# Substitutions in a nanobody against a DUF4313 protein

The target is a DUF4313 domain-containing protein from Mammaliicoccus sciuri.

Target sequence: MLKVKFMNNEFELVKAKYNNGRLAILLAEEMDGMKMIAESISVNIPEARFFREMSGEDCENDCFVDHVDGFEYDEVIEWLLENDLIEPLKHFQAFGFAKSGFNNYIAVRFKEDKLKLMEDY

Starting nanobody, numbered sequentially along its chain: QVQLQESGGGLVQAGGSLRLSCVASGRPIESDDNVWFRQAPGKERKFVAAILRKYTDYAESVKGRFTISRDNAKNTVHLQMNSLKPEDTAVYYCHSFDFSSAEHYWGKGTQVTVSS

Co-folded model of the target and the binder:
Amino acid sequence: MLKVKFMNNEFELVKAKYNNGRLAILLAEEMDGMKMIAESISVNIPEARFFREMSGEDCENDCFVDHVDGFEYDEVIEWLLENDLIEPLKHFQAFGFAKSGFNNYIAVRFKEDKLKLMEDY
Amino acid sequence: QVQLQESGGGLVQAGGSLRLSCVASGRPIESDDNVWFRQAPGKERKFVAAILRKYTDYAESVKGRFTISRDNAKNTVHLQMNSLKPEDTAVYYCHSFDFSSAEHYWGKGTQVTVSS
């Protein structure tokens, strides 16, 4: 179980897979003994590819970061880094870029040791 | 047009200090991932330090000696370099990554030379 504080609220991070097999990262909270999804950190953009996917690398730990209502996009990215959840961006690389609708998205790579702490949803 | 301009490089003796500045123009960089890289002659460009909002990260070789900071009012990123060593000799590059557009911006670099 991986518990986190997101924007002053406590959640559990859980992992899942979208229908296309891509990683989903979700914030869950317990309500009346049930685990309920409060927010999605990830978004599925099936038409977009990860940068390293084009060179034949494994991207199972990559996902596009969603826009979360009420928060700036860079705040969500900072939160991921502060909690040591994703690989650092120190080579000036997101792990992908996508446009979908009226928004732009970047991809990040989640750390394997953190993913192992997340329960499946 | 977005431009990044580095300054503050120069020649310094080992054990000395320098403060690099990177002034951005054309857009605010306060929401960007701001990074310092360095490149020694004949070597690949290497990560030095990054700042995103209040989050900072450092290459292991500079931890405890270098400090990255940002002055949002002046749209400027700084790199304070203390306890300088000859192996810190390189051209230092300022870089800014805009998450909303996936655009990369680079400065032209400033030379830092540390003599023994």
């Amino acid at each position: 179980m991986l518990k986190v504080k997101f924007m002053n609220n406590e959640f559990e991070l859980v992992k899942a897979k979208y229908n296309n097999g891509r990683l989903a990262i979700l914030l869950a909270e317990e309500m009346d003994g049930m685990k309920m999804i409060a927010e999605s950190i990830s978004v599925n953009i099936p038409e977009a590819r990860f940068f390293r996917e084009m060179s034949g690398e494994d991207c199972e730990n990559d996902c596009f970061v969603d826009h979360v209502d009420g928060f700036e996009y860079d705040e969500v990215i900072e939160w991921l880094l502060e909690n040591d959840l994703i690989e650092p961006l120190k080579h000036f690389q997101a792990f992908g870029f996508a446009k979908s609708g009226f928004n732009n998205y970047i991809a990040v790579r989640f750390k394997e040791d953190k993913l192992k702490l997340m329960e499946d949803y | 047009q977005v431009q990044l301009q580095e300054s503050g490089g120069g020649l310094v003796q080992a054990g000395g200090s320098l403060r690099l500045s990177c002034v951005a123009s054309g857009r605010p960089i306060e929401s960007d991932d701001n990074v310092w890289f360095r490149q020694a002659p004949g070597k690949e460009r290497k990560f030095v330090a990054a700042i995103l909002r209040k989050y900072t990260d450092y290459a292991e070789s500079v931890k405890g000696r270098f400090t990255i900071s940002r002055d949002n009012a002046k749209n400027t990123v700084h790199l304070q370099m203390n306890s300088l060593k000859p192996e810190d000799t390189a051209v230092y590059y300022c870089h800014s990554f805009d998450f909303s557009s996936a655009e990369h911006y680079w400065g032209k670099g400033t030379q830092v030379t540390v003599s023994s």

All structures and binding outcomes here come from computation rather than experiment.

## D32→F

The binder's D32, in CDR1, has no lasting target contact. The bottom line on D32→F is much poorer predicted binding. The mutant cannot be placed reliably, and the contacts do not explain why. The starting design remains the parent.

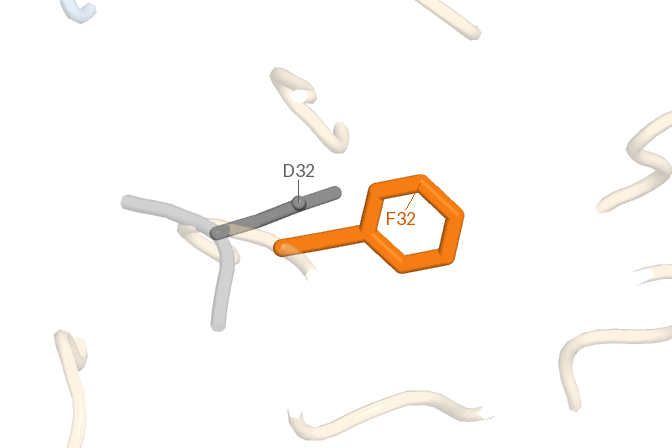
D32→F, with no target residue close enough to draw; close-ups show old side chains gray, new ones orange and target residues blue. These views use one predicted model apiece and draw its polar contacts as dashes; the description keeps to bonds found in a majority of the models.

## K54→S + A102→L

The binder's K54 (CDR2) hydrogen-bonds through its backbone to target E78, and A102 (CDR3) rests on target F97. With both substitutions, binding should strengthen. S54 adds a side-chain hydrogen bond to E78, while the longer L102 reaches target N104 as well as F97. Either could help, and both enter the parent.

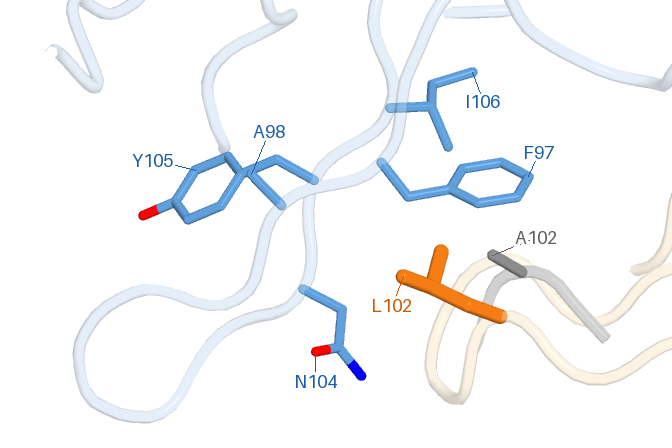
A102→L beside target F97 and N104.

## D33→S + L102→Y

The binder's D33 (CDR1) grazes target L89 and Q93, and L102 lies against target F97 and N104. This pair greatly weakens predicted binding. S33 loses touch with the target, and Y102 gains no partners despite its bulk. Either may be responsible, and neither is kept.

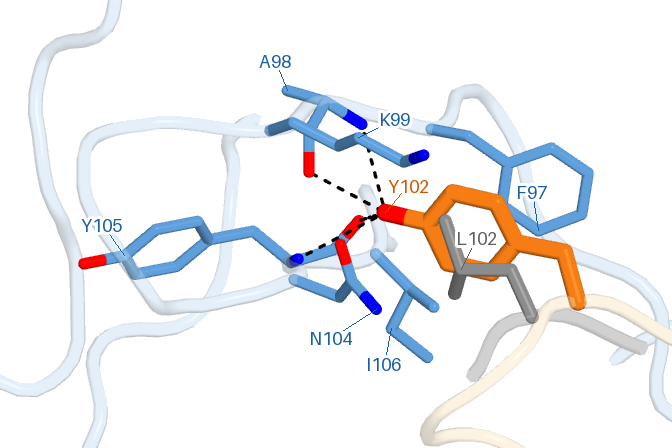
L102→Y near target F97, K99 and N104.

## R53→N + H95→L

The binder's R53 (CDR2) forms salt bridges with D74, E75 and E78 on a target helix, and H95 (CDR3) touches target Q93. Binding-wise, this mutant is predicted to be severely impaired. It has no dependable pose. Removing the positive charge facing that acidic patch is a plausible cause, though H95→L may contribute. The parent stands.

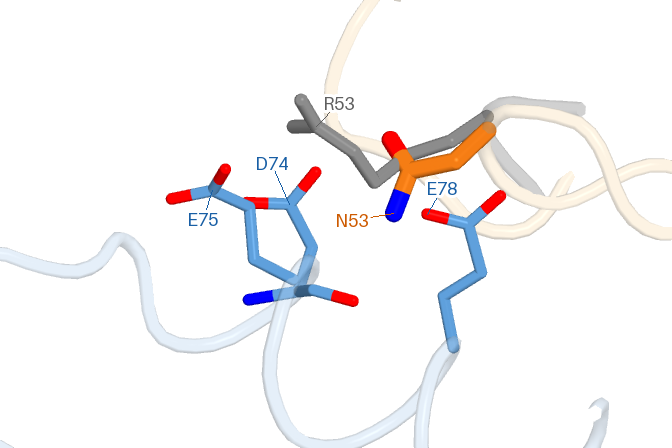
R53→N laid onto the parent's pose, near target D74, E75 and E78.

## S31→N + D57→N

The binder's S31 (CDR1) brushes target D74, and D57 (CDR2) skims target P88 and K90. The predicted result is much poorer binding. N31 sits closer against D74, while N57 retains only a faint touch on P88. Losing a negative charge near K90 might matter, but such small changes hardly explain the drop. Both are discarded.

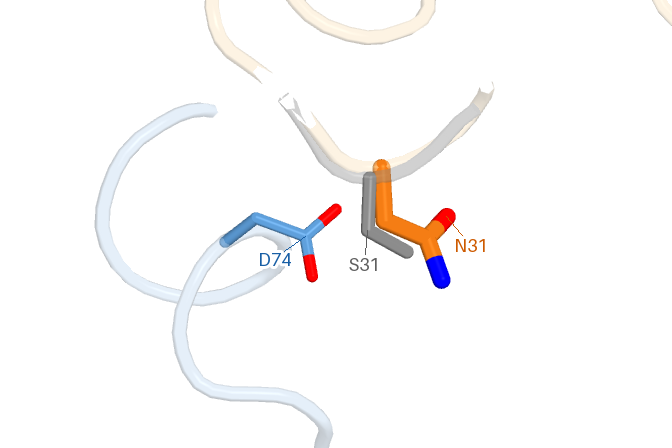
S31→N beside target D74.

## R53→Y + S101→N

The binder's R53 pairs with the target's acidic helix, and S101 (CDR3) lightly touches target N104. With these substitutions, binding should weaken sharply. No reliable complex emerges. Tyrosine cannot replace arginine's salt bridges, a likely cost, although S101→N is not tested alone. The parent is unchanged.

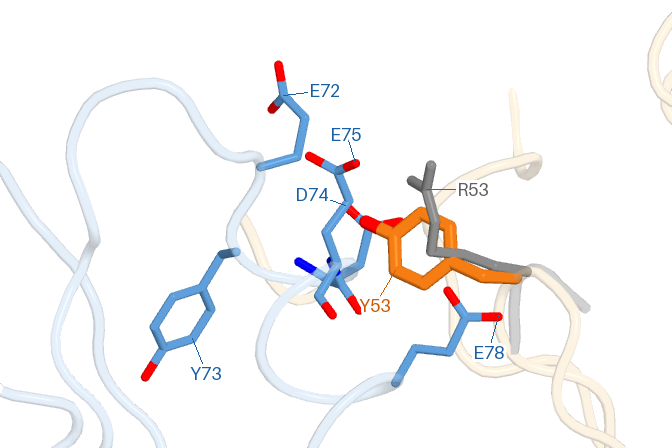
R53→Y laid onto the parent's pose, near target D74, E75 and E78.

## D57→E

The binder's D57 makes only glancing contact with target P88 and K90. Lengthening it to glutamate weakens predicted binding. E57 settles against P88, but the binder's F99 loses target L89, suggesting a shift that costs hydrophobic contact elsewhere. The parent keeps D57.

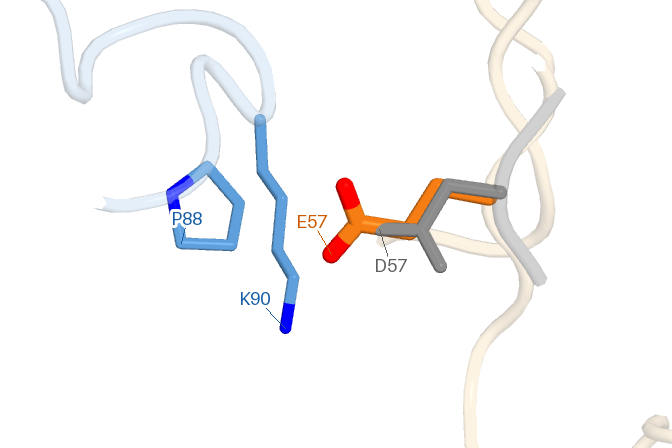
D57→E near target P88 and K90.

## S31→R + D57→E

The binder's S31 just reaches target D74, and D57 sits at the edge of target P88 and K90. Binding-wise, this mutant is predicted to be improved. R31 lies along target E72 and D74 and forms a salt bridge with E72. E57 meets P88 and hydrogen-bonds to target H91. Since D57→E alone is unfavorable, the arginine probably drives the gain by extending charge pairing across the acidic patch. Both are carried forward.

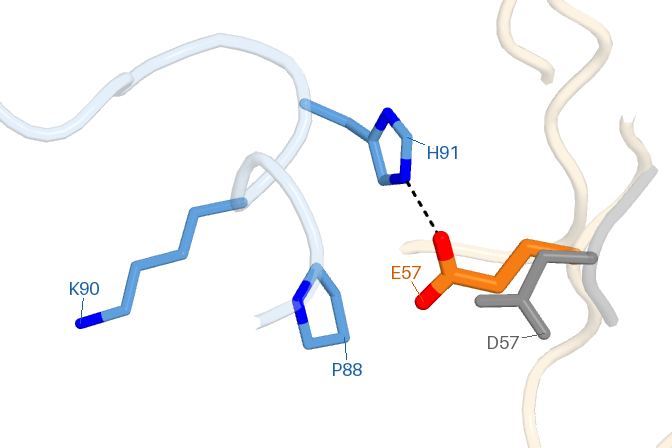
D57→E near target P88, K90 and H91.

## R31→N + L102→A

The binder's R31 contacts target E72 and D74, and L102 covers target F97 and N104. The bottom line is far poorer predicted binding. N31 hydrogen-bonds to D74 but gives up the E72 salt bridge, A102 loses F97, and the binder's framework F37 loses target H91. Charge pairing and hydrophobic cover probably both suffer. The parent stays.

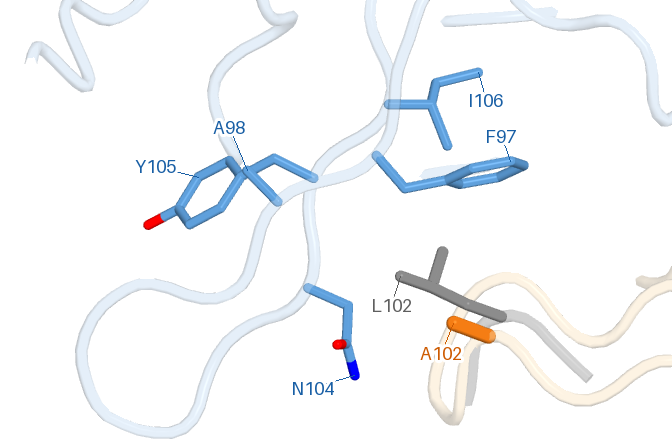
L102→A near target F97 and N104.

## L52→V + L102→V

The binder's L52 (CDR2) leans on target I77, and L102 on target F97 and N104. When both become valine, binding should weaken considerably. V52 trades I77 for target E78 and L81, while V102 keeps the same partners. The binder's A50 and E57 lose target H91. The shorter, branched side chains may seat the loops less well, and neither is retained.

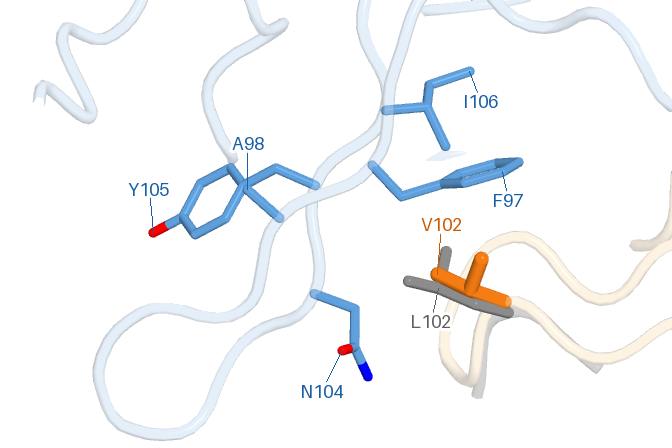
L102→V near target F97 and N104.

## R31→K + S100→D

The binder's R31 is salt-bridged to target E72, and the backbone of S100 (CDR3) hydrogen-bonds to target N104. These substitutions greatly weaken predicted binding. Both interactions survive, though the binder's E57 loses its bond to target H91. The contacts leave so large a drop mostly unexplained, and the pair is dropped.

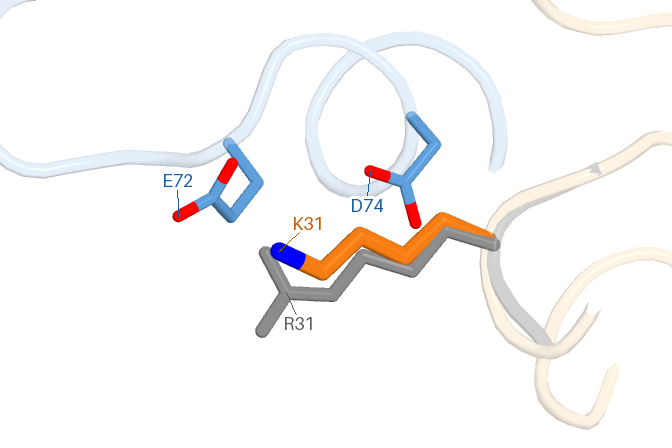
R31→K near target E72 and D74.

## Y55→F

The binder's Y55 (CDR2) lies against target L81 and E82, with a backbone hydrogen bond to target E78. Binding-wise, the Y55→F mutant is predicted to be impaired. F55 preserves all these contacts, so the hydroxyl seems to help in a way they do not reveal. Y55 stays.

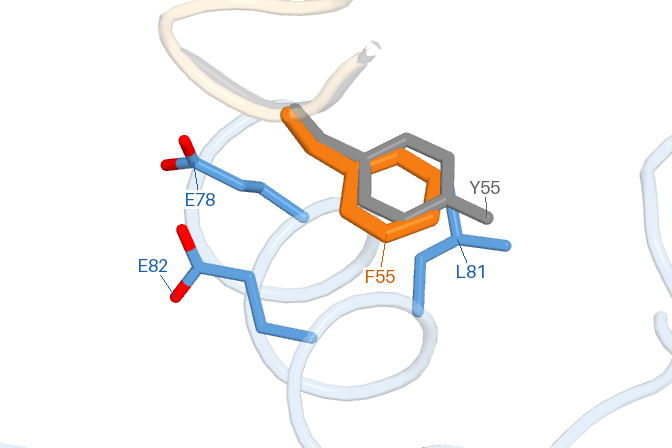
Y55→F beside target E78, L81 and E82.

## S54→D + Y55→S

The binder's S54 hydrogen-bonds to target E78 and E82, and Y55 covers target L81 and E82. The predicted outcome is much poorer binding. The mutant finds no convincing pose. Aspartate may repel the glutamates, while serine removes the ring over L81. Neither is adopted.

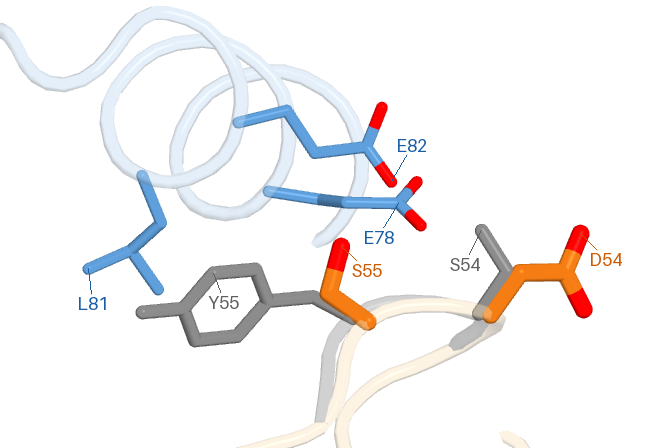
S54→D + Y55→S laid onto the parent's pose, near target E78, L81 and E82.

## D33→L

In the current parent, the binder's D33 hydrogen-bonds to target H91. When D33→L is applied, binding should strengthen greatly. L33 nestles against target L89 and F92. The binder's A50 and Y55 also gain L89, and its F47 moves from H91 to target K90, while its V35 and F37 let go of H91. Replacing a charge with a nonpolar side chain probably lets the nanobody settle onto this hydrophobic patch. This mutant becomes the parent.

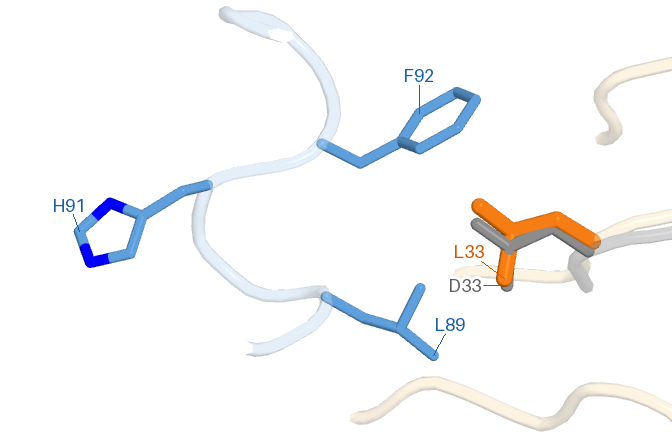
D33→L near target L89, H91 and F92.

## L52→H + R53→K

The binder's L52 contacts target I77 and E78, and R53 bridges target D74, E75 and E78. This pair sharply weakens predicted binding. The complex cannot be modelled with confidence, even with the positive charge preserved. Histidine may suit I77 poorly, or lysine may lack arginine's broad hydrogen-bonding tip. The parent stands.

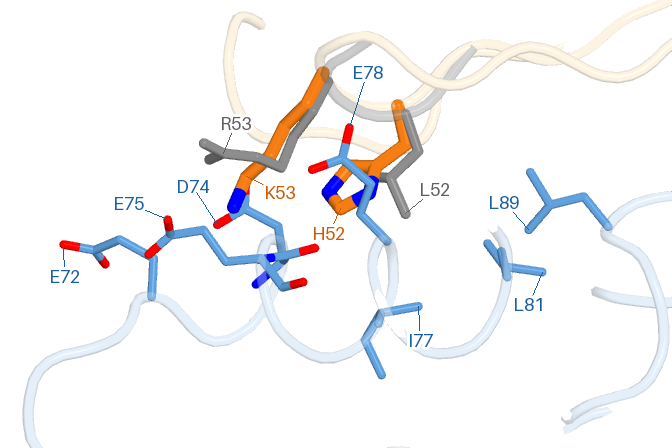
L52→H + R53→K laid onto the parent's pose, near target D74, E75, I77 and E78.

## R31→M + S54→P

The binder's R31 pairs with target E72, and S54 bonds to target E78 through backbone and side chain. Binding-wise, this mutant is predicted to be heavily impaired. Its placement is uncertain. Methionine has no charge and proline has neither a backbone NH nor a hydroxyl, so each could remove a polar anchor. Both are discarded.

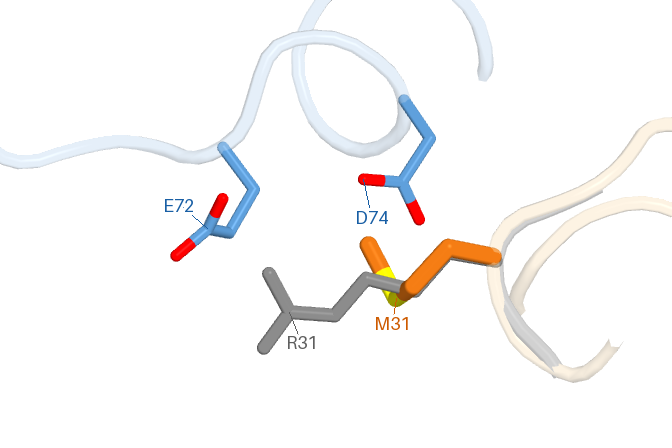
R31→M laid onto the parent's pose, near target E72 and D74.

## L33→F + L52→K

The binder's L33 touches target L89 and F92, and L52 touches target I77 and E78. The bottom line is much poorer predicted binding. F33 loses F92, and K52 leaves I77 to form salt bridges with target D74 and E78. The binder's R53 loses close contact with target D74 and E75, and its A50 loses L89. New contacts from its F37 to target H91 and its F97 to target F97 do not compensate. The lysine may crowd R53 while nonpolar fit deteriorates. Both leucines stay.

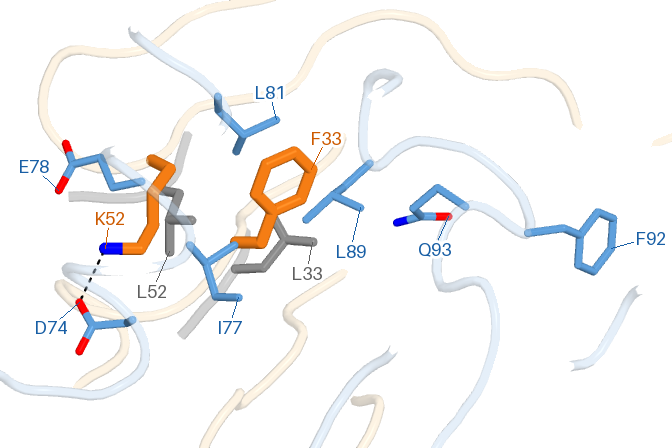
L33→F + L52→K near target D74, I77, E78, L89 and F92.

## L52→V + F99→V

The binder's L52 rests on target I77 and E78, and F99 (CDR3) spans target Y73, D74, I77 and I106. With both shortened, binding should weaken. V52 only skims its neighbors, and V99 keeps just Y73 and I106. Neither reaches I77, which probably accounts for the loss. The parent is retained.

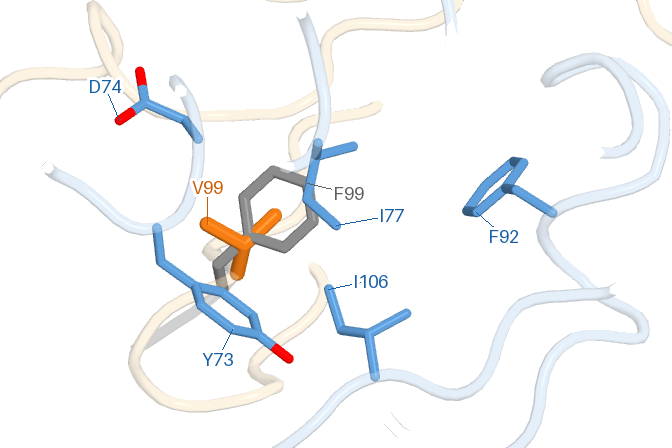
F99→V near target Y73, I77 and I106.

## What this target wants from a binder

The best design carries S31→R + D33→L + K54→S + D57→E + A102→L. Its predicted binding is far better than that of the start, and its interface is modelled with confidence.

Final sequence: QVQLQESGGGLVQAGGSLRLSCVASGRPIERDLNVWFRQAPGKERKFVAAILRSYTEYAESVKGRFTISRDNAKNTVHLQMNSLKPEDTAVYYCHSFDFSSLEHYWGKGTQVTVSS

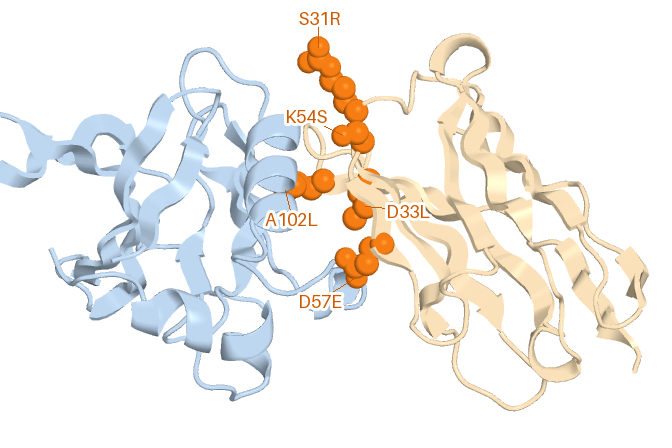
The final complex, with the target pale blue, the binder pale orange and side chains that differ from the start as orange spheres.

The predictions favor a binder that meets the target's acidic patch with arginines: R31 at E72, and R53 across D74, E75 and E78. Beside them, the binder's S54 and Y55 hydrogen-bond to target E78, and tyrosine at 55 is preferred to phenylalanine.

They also favor well-fitted nonpolar side chains. The clearest case is the binder's L33 against target L89 and F92. Its L52 and F99 cover target I77, its F97 meets target F92 and I106, and its L102 lies over target F97. Binder S100 holds target N104 through the backbone. Binder E57 bonds to the backbone of target L89 and K90, although it is unfavorable when introduced alone.

The predictions argue against phenylalanine at binder position 32 and aspartate at 33. Mutants that replace either arginine, even with lysine, or alter L52 or L102 also fare worse, though these all carry paired substitutions, so no single one can be blamed.